The target is gamma-glutamylcyclotransferase from Paenibacillus.

Target sequence: MISVFVYGTLLVGESNHYVVEPYLLSVTTGAVRGSLYQVGDYPALALPAEPDDERIVIGEWLKVTEEGLSAMDILEDYYGPGQTNEYERVWIRDRNGLHEGWVYIWTDVSGLTEITSGSWKAR

Starting antibody Fv, numbered sequentially along each chain: VH: QITLKESGPTLVKPTQTLTLTCTFSGFSPSTRGQFVSWIRQPPGKALEWLASINRNDNKFYNPSLKSRLTVTKDTSKNQVVLTMTNMDPVDTATYYCARLYILNLDYWGQGTLVTVSS VL: DIQMTQSPSSLSTSVGDRVTITCRASQDIYKLLAWYQQKPGKAPKLLIYDASKLQSGVASRFSGSGSGTDFTFTISSLQPEDVATYFCQQAYILEATFGQGTKLEIK

The predicted pose of the binder on its target:
């Protein structure tokens, strides 16, 4: 059982949710520290640059099987540590301290427009 | 309407290099989770996956053929190109390009028969 | 790699009959299996994905079931236009592998 924080097209009701649906065990609303950016038709999350960066990103904790994680990795162009990846997969905690797991991030968001609401659905 | 079409030579001599072009339309080359894939089928035999390439230039090859295969793309022309070196008569097959979306090959070209003989 | 074993290799039956084809994966692939139809001289056509979901525009007489390692493809009532070879494909890892095919003919 694997927890993944999603914040974009994998959210319940969004265009790519069906990719994880066969592997989905549970969904819980959540929030993490970070900032959200527009990348064409989908977003990217950046981790806080400084300890006092209090911006948040609204999303969902998905509990999935290992095969579900593999399907999400393919969607996010993540092929492992040290590989040529679009998204990197890192470990993160919910602001409420009750959830932790994987999240897909960009390490460089230079030149992208911020989604200042921190919410893909509210964009 | 999504379409893919293979083009290139139909006859190649042993040891020559095959170059095939897949021209596609009706889908964005930048779609996430999407690959353009090459698959071949020798006459009367099973399908064999050869190579796949995505929008970010991630490339994957059949391990048994990897040393002979190169896949490249030209997004401005909606084209993907397969190069296969050192052709042999056993490589005679129909070559297809197809769209792979989250591991399912949902749209296929008509295929092009490539015969390898002297 | 993931080997796909398909059975039977050929099948000859009558119009209106129920047809059943099976596919076995060498490891657990959950429901990540696709079925393709290839009519003589044509490219393969995706019929079923995720073991049981019909691709858009596919007739309702086609169905699929199974999970894990054992999968079944069914034609509820065979029609003359269903003469084809049918392939399964594991959709679990990027390195696609196919069953060897089942050639379906009408008596």
């Amino acid at each position: 059982m694997i927890s993944v924080f999603v914040y974009g097209t994998l959210l319940v009701g969004e265009s790519n949710h069906y990719v994880v649906e066969p592997y989905l065990l549970s969904v819980t609303t959540g929030a993490v520290r970070g900032s959200l950016y527009q990348v064409g038709d989908y977003p990217a999350l950046a981790l806080p640059a400084e300890p006092d960066d209090e911006r948040i990103v609204i999303g969902e904790w998905l509990k999935v099987t290992e095969e579900g994680l593999s399907a999400m990795d393919i969607l996010e162009d993540y092929y492992g540590p040290g590989q040529t990846n679009e998204y990197e997969r890192v470990w993160i905690r919910d602001r409420n301290g009750l959830h932790e797991g994987w999240v897909y991030i960009w390490t460089d968001v230079s030149g992208l427009t911020e989604i200042t609401s921190g919410s893909w659905k509210a964009r | 309407q999504i379409t893919l079409k293979e083009s290139g030579p139909t006859l190649v001599k042993p040891t020559q290099t095959l170059t095939l072009t897949c021209t596609f339309s009706g889908f964005s080359p930048s779609t996430r989770g999407q690959f353009v894939s090459w698959i071949r089928q020798p006459p009367g035999k099973a399908l064999e996956w050869l190579a796949s390439i995505n929008r970010n230039d991630n490339k994957f090859y059949n391990p048994s053929l990897k040393s002979r295969l190169t896949v490249t793309k030209d997004t401005s022309k909606n084209q993907v190109v397969l190069t296969m070196t050192n052709m042999d008569p056993v490589d005679t097959a129909t070559y297809y390009c197809a769209r792979l979306y989250i591991l399912n090959l949902d749209y296929w070209g008509q295929g092009t028969l490539v015969t390898v003989s002297s | 790699d993931i080997q796909m074993t398909q059975s039977p290799s050929s099948l000859s039956t009558s119009v209106g009959d129920r047809v059943t084809i099976t596919c076995r994966a060498s490891q657990d692939i959950y429901k990540l299996l696709a079925w393709y139809q290839q009519k003589p001289g044509k490219a393969p056509k995706l019929l079923i994905y995720d073991a049981s979901k019909l691709q858009s525009g596919v007739a309702s007489r086609f169905s699929g079931s199974g999970s894990g390692t054992d999968f079944t493809f069914t034609i509820s009532s065979l029609q003359p236009e269903d003469v084809a070879t049918y392939f399964c494909q594991q959709a679990y890892i990027l390195e696609a592998t196919f069953g060897q095919g089942t050639k379906l003919e009408i008596k």

Every structure here, and every rise or fall in binding, is computed rather than measured.

## Mutant 1: heavy F60H

Heavy F60H, in CDR-H2, is a predicted gain for binding. Histidine lies against target Tyr79 as phenylalanine does, offering a smaller, more polar ring. Nearby, heavy Asn54 loses its hydrogen bond to that tyrosine, so the contacts do not explain the gain. This mutant becomes the template, the best design so far and the basis for the next comparison.

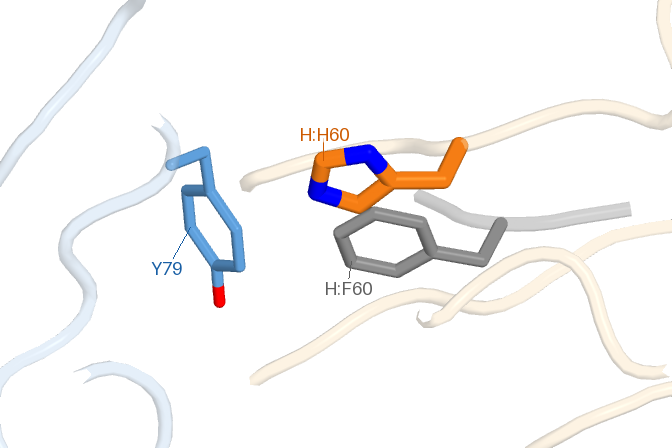
Heavy F60H beside target Tyr79, with the old side chain gray, the new one orange and the target blue. The close-ups each come from a single predicted structure, whose polar contacts are dashed; the text follows the consensus of the predictions, so the two can differ.

## Mutant 2: heavy N58K

In brief, the prediction for heavy N58K, also in CDR-H2, is much worse. In the template, heavy Asn58 hydrogen-bonds to target Asp77. Lysine might seem a natural partner for an aspartate, but the mutant cannot be placed reliably on the target. Its longer side chain may fit poorly in this particular background.

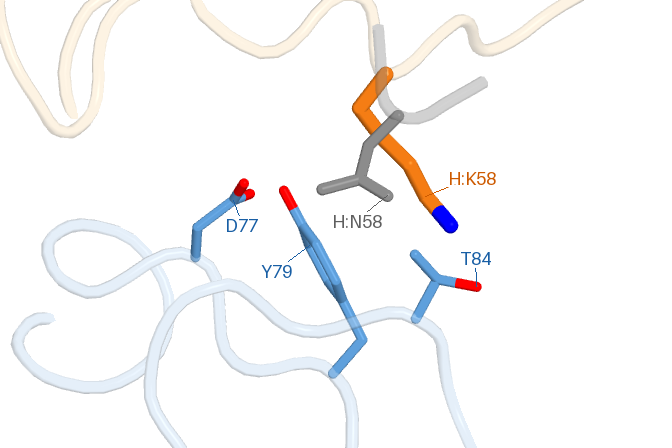
Heavy N58K with target Asp77, Tyr79 and Thr84.

## Mutant 3: light K53R

For light K53R, in CDR-L2, the direction of predicted binding is sharply downward. The lysine only grazes target Pro22, and arginine keeps its positive charge. The mutant yields no dependable complex, and so faint a contact does not account for so large a loss.

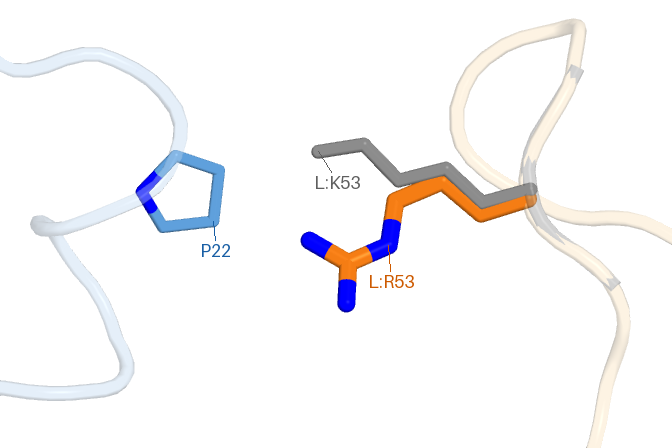
Light K53R near target Pro22, overlaid on the template's pose.

## Mutant 4: heavy F35Y

Heavy F35Y, in CDR-H1, is a large predicted loss for binding. The phenylalanine rests against target Tyr79. Tyrosine adds only a hydroxyl, yet the binding mode becomes uncertain. One inference is that the site lacks either room or a hydrogen-bond partner for that group.

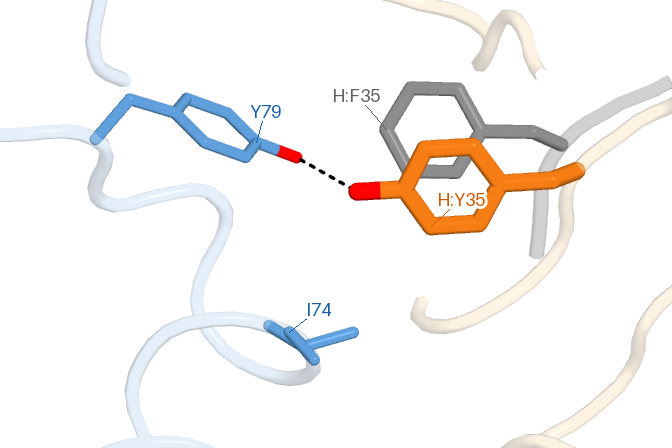
Heavy F35Y with target Ile74 and Tyr79.

## Mutant 5: light Y30M

In a word, the prediction for light Y30M, in CDR-L1, is better. Both side chains lie against Glu66 and Glu67 on a target helix. Since the partners are unchanged, flexible methionine may simply follow the glutamates' carbon stems more comfortably than a rigid ring. The replacement joins heavy F60H in the template.

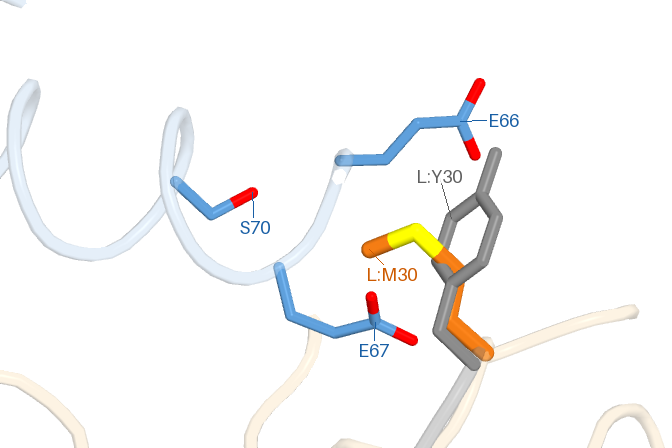
Light Y30M with target Glu66, Glu67 and Ser70.

## Mutant 6: heavy H60F

Heavy H60F restores the starting residue, and predicted binding moves upward. In this template the histidine hardly reaches target Tyr79, whereas phenylalanine packs against it. Light Leu94 also gains contact with that tyrosine, while heavy Leu103 leaves target Ile74.

The opposite replacement is favored in mutant 1, before light Met30 is present, so the preferred ring seems to depend on the background. The new template differs from the start only by light Y30M.

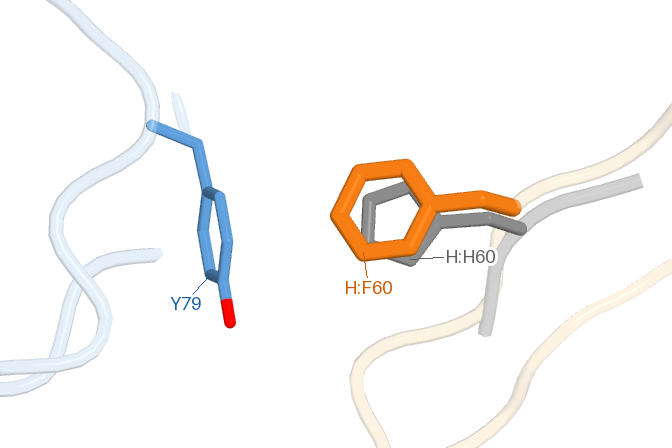
Heavy H60F beside target Tyr79.

## Mutant 7: light D50F

Light D50F, in CDR-L2, is a large loss for computed binding. The aspartate both touches target Tyr23 and hydrogen-bonds to it. Phenylalanine is bulkier and cannot make that bond, and either difference could be why no convincing bound structure emerges.

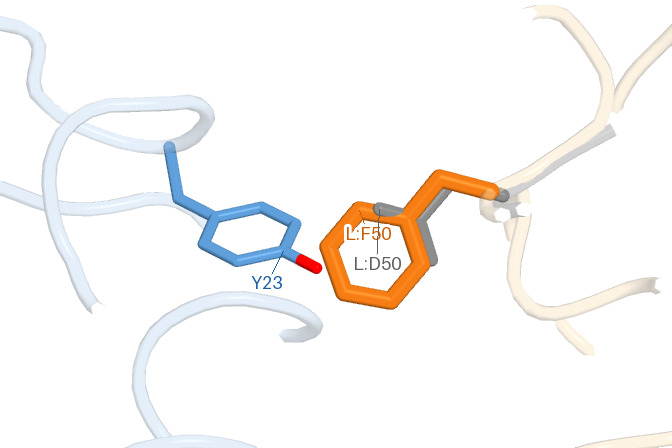
Light D50F near target Tyr23, overlaid on the template's pose.

## Mutant 8: heavy N54A

The one-word forecast for heavy N54A, in CDR-H2, is worse. Asparagine hydrogen-bonds to Asp77 and Tyr79 in a target loop, while alanine keeps no consistent contact. Heavy Asn56 also loses its bond to target Glu86, and heavy Asn58 comes away from target Tyr79.

Heavy Phe35 now meets target Ile74, and heavy Arg55 forms a salt bridge with target Asp77, but these apparently do not compensate. The small amide probably helps organize its neighbors as well as making its own bonds.

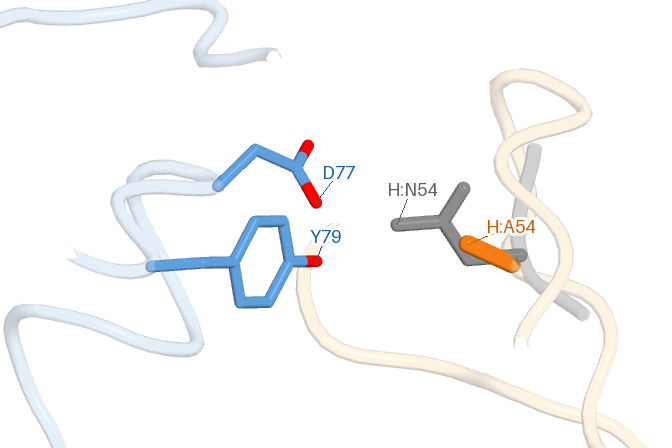
Heavy N54A with target Asp77 and Tyr79.

## Mutant 9: heavy Y101V and light M30Y

With heavy Y101V and light M30Y together, expected binding heads steeply downward. Heavy Tyr101, in CDR-H3, lies against target Tyr18 and hydrogen-bonds to it, while light Met30 covers target Glu66 and Glu67. The mutant's contacts cannot be assigned with confidence. Valine has neither tyrosine's reach nor its hydroxyl, but the light replacement also undoes an earlier gain, so the blame cannot be divided.

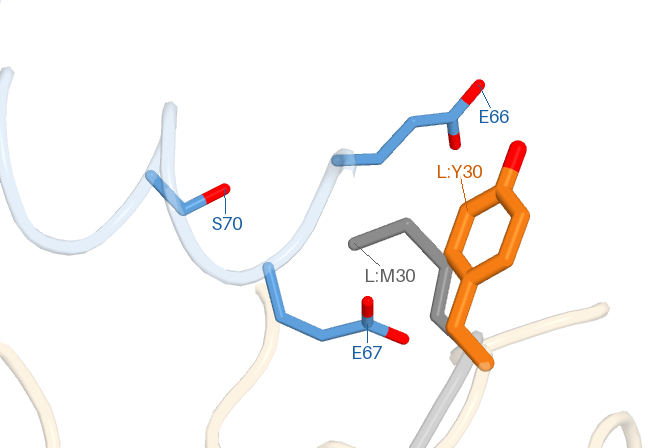
Light M30Y from this pair, overlaid on the template's pose, with target Glu66, Glu67 and Ser70.

## Mutant 10: heavy Y101D and light M30Y

Heavy Y101D with light M30Y is a large predicted loss for binding. The same template contacts are at stake, and again there is no trustworthy complex. Aspartate can accept hydrogen bonds, but it is short, charged and has no ring to lay against target Tyr18. Both pairs are consistent with a need for tyrosine at heavy position 101, although neither isolates it.

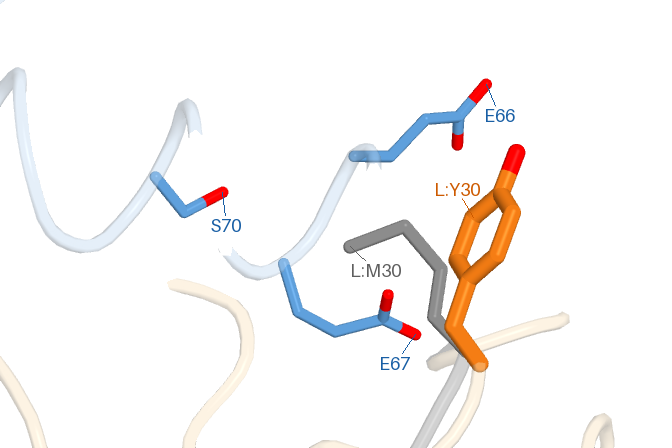
Light M30Y from this mutant, superimposed on the template's pose, beside target Glu66, Glu67 and Ser70.

## Mutant 11: heavy G33A

Put briefly, heavy G33A, in CDR-H1, is predicted to be much worse. Glycine just brushes target Ile74 and Leu75, and alanine packs against both. Heavy Arg32 gains contact with target Leu75 and a hydrogen bond to its backbone, and heavy Leu103 shifts from target Ala71 to Ile74. Meanwhile heavy Ile102 loses target Leu75, and heavy Asn58 loses target Tyr79.

The added methyl may act as a wedge, or the loop may need glycine's backbone freedom. A new contact does not guarantee a better fit.

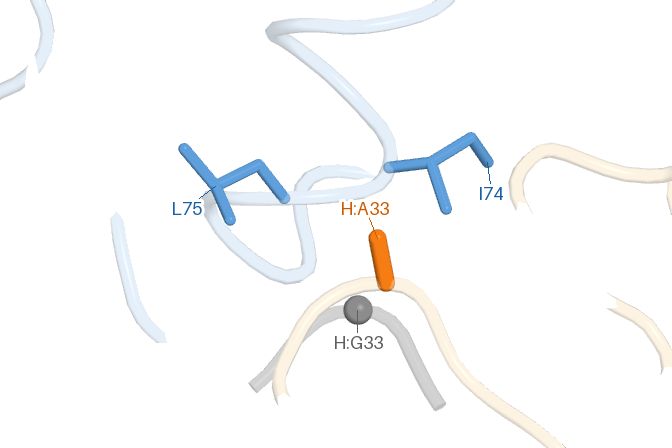
Heavy G33A with target Ile74 and Leu75.

## Mutant 12: light D50Y

For light D50Y, computed binding points sharply downward. The aspartate that touches and hydrogen-bonds to target Tyr23 is gone, and the antibody's placement is unresolved. Tyrosine can form hydrogen bonds yet fares as poorly as phenylalanine, which suggests that aspartate's size, charge or bonding geometry matters.

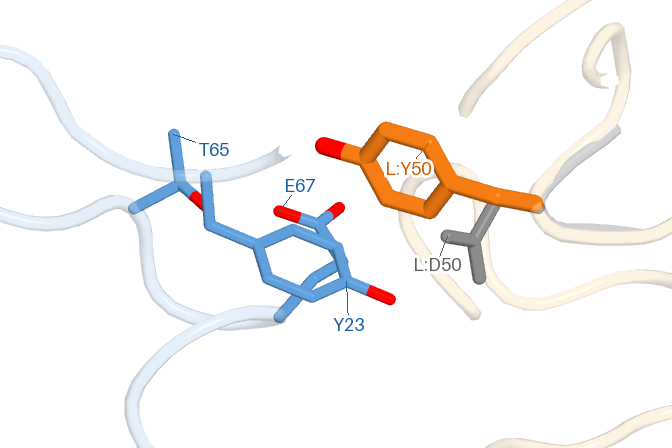
Light D50Y, overlaid on the template's pose, with target Tyr23, Thr65 and Glu67.

## Mutant 13: heavy N58K and light L94I

Heavy N58K with light L94I is a predicted gain for binding. The lysine rests on target Tyr79, as the asparagine does in this template, and shows no salt bridge. In CDR-L3, light Leu94 touches target Ile74 and Tyr79, while its isoleucine replacement keeps only the former.

Recall that heavy N58K alone is a large predicted loss in mutant 2. Isoleucine's different branching may help accommodate lysine around target Tyr79, but heavy position 60 and light position 30 also differ between the two mutants. Neither replacement can take the credit alone, and both enter the template.

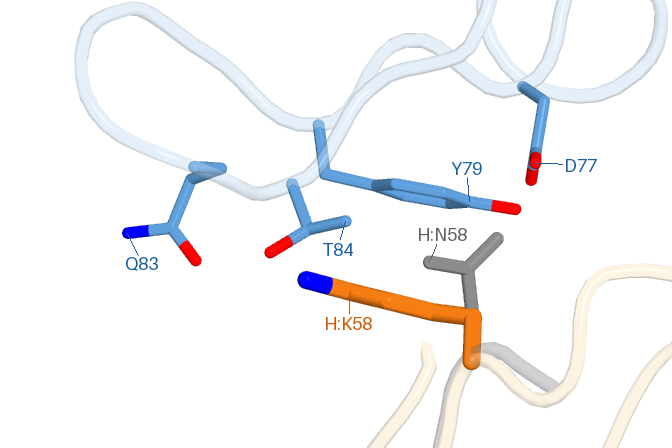
Heavy N58K with target Asp77, Tyr79, Gln83 and Thr84.

## Mutant 14: heavy R32Q and light D50I

In short, the prediction for heavy R32Q with light D50I is much worse. Heavy Arg32, in CDR-H1, hydrogen-bonds to target Thr9, lies against target Tyr42 and forms a salt bridge with target Glu76. Glutamine keeps the tyrosine contact and adds target Leu75, but loses the threonine bond and offers the glutamate only a hydrogen bond.

Light Ile50 touches target Pro22 and Tyr23 without aspartate's hydrogen bond. Elsewhere, heavy Phe35 leaves target Tyr79, heavy Leu103 leaves target Ala71, and the backbone of light Lys31 loses its bond to target Glu67. Added packing seems a poor trade for specific polar interactions, though the two replacements cannot be judged separately.

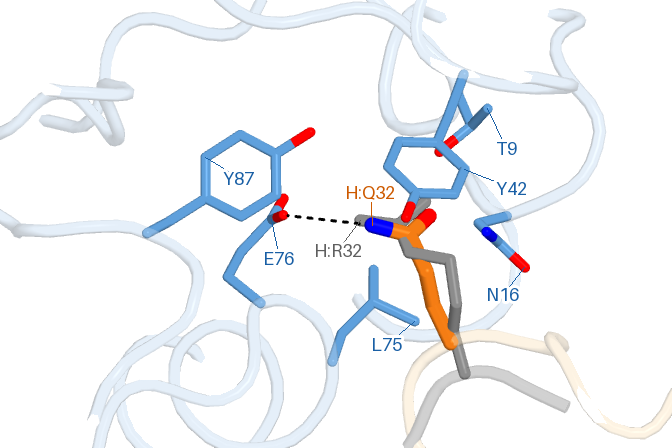
Heavy R32Q with target residues including Thr9, Tyr42, Leu75 and Glu76.

## What the predictions favor

The best design is mutant 13, with predicted binding far better than the start. It carries heavy N58K, light Y30M and light L94I.

Final sequence: VH: QITLKESGPTLVKPTQTLTLTCTFSGFSPSTRGQFVSWIRQPPGKALEWLASINRNDKKFYNPSLKSRLTVTKDTSKNQVVLTMTNMDPVDTATYYCARLYILNLDYWGQGTLVTVSS VL: DIQMTQSPSSLSTSVGDRVTITCRASQDIMKLLAWYQQKPGKAPKLLIYDASKLQSGVASRFSGSGSGTDFTFTISSLQPEDVATYFCQQAYIIEATFGQGTKLEIK

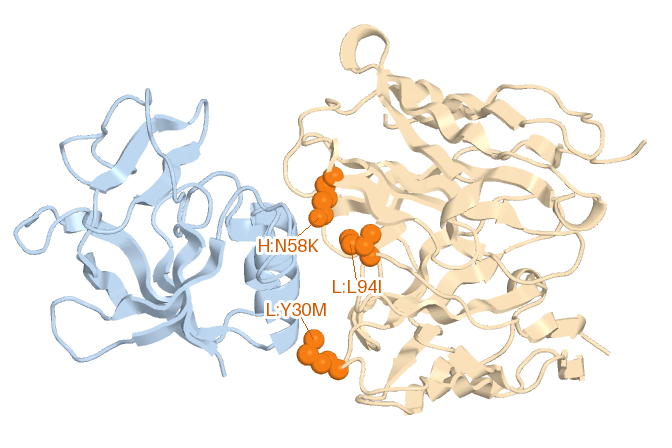
The final complex, with the target pale blue, the binder pale orange and the side chains that differ from the start as orange spheres.

Facing the target's acidic patch, the predictions favor well-placed polar side chains. Heavy Arg32 and Arg55 form salt bridges with target Glu76 and Glu86 respectively, and heavy Asn54 and Asn56 hydrogen-bond to target Asp77. Of these, only heavy Asn54 is tested alone.

Around target Tyr79, they favor phenylalanine at heavy positions 35 and 60, the latter once light Met30 is present. Heavy Lys58 is favored only in the combination that includes light Ile94.

Along the target's helices, the favored design uses nonpolar side chains: light Met30 on target Glu66, light Ile94 on target Ile74, and heavy Ile102 and Leu103 around target Ala71. Target Tyr18 and Tyr23 each receive both packing and a hydrogen bond, from heavy Tyr101 and light Asp50 respectively.

The predictions disfavor aromatic rings at light position 50 and the removal of hydrogen-bonding side chains. They also warn against modest enlargements at heavy Gly33, heavy Phe35 and light Lys53, however conservative those look in the sequence.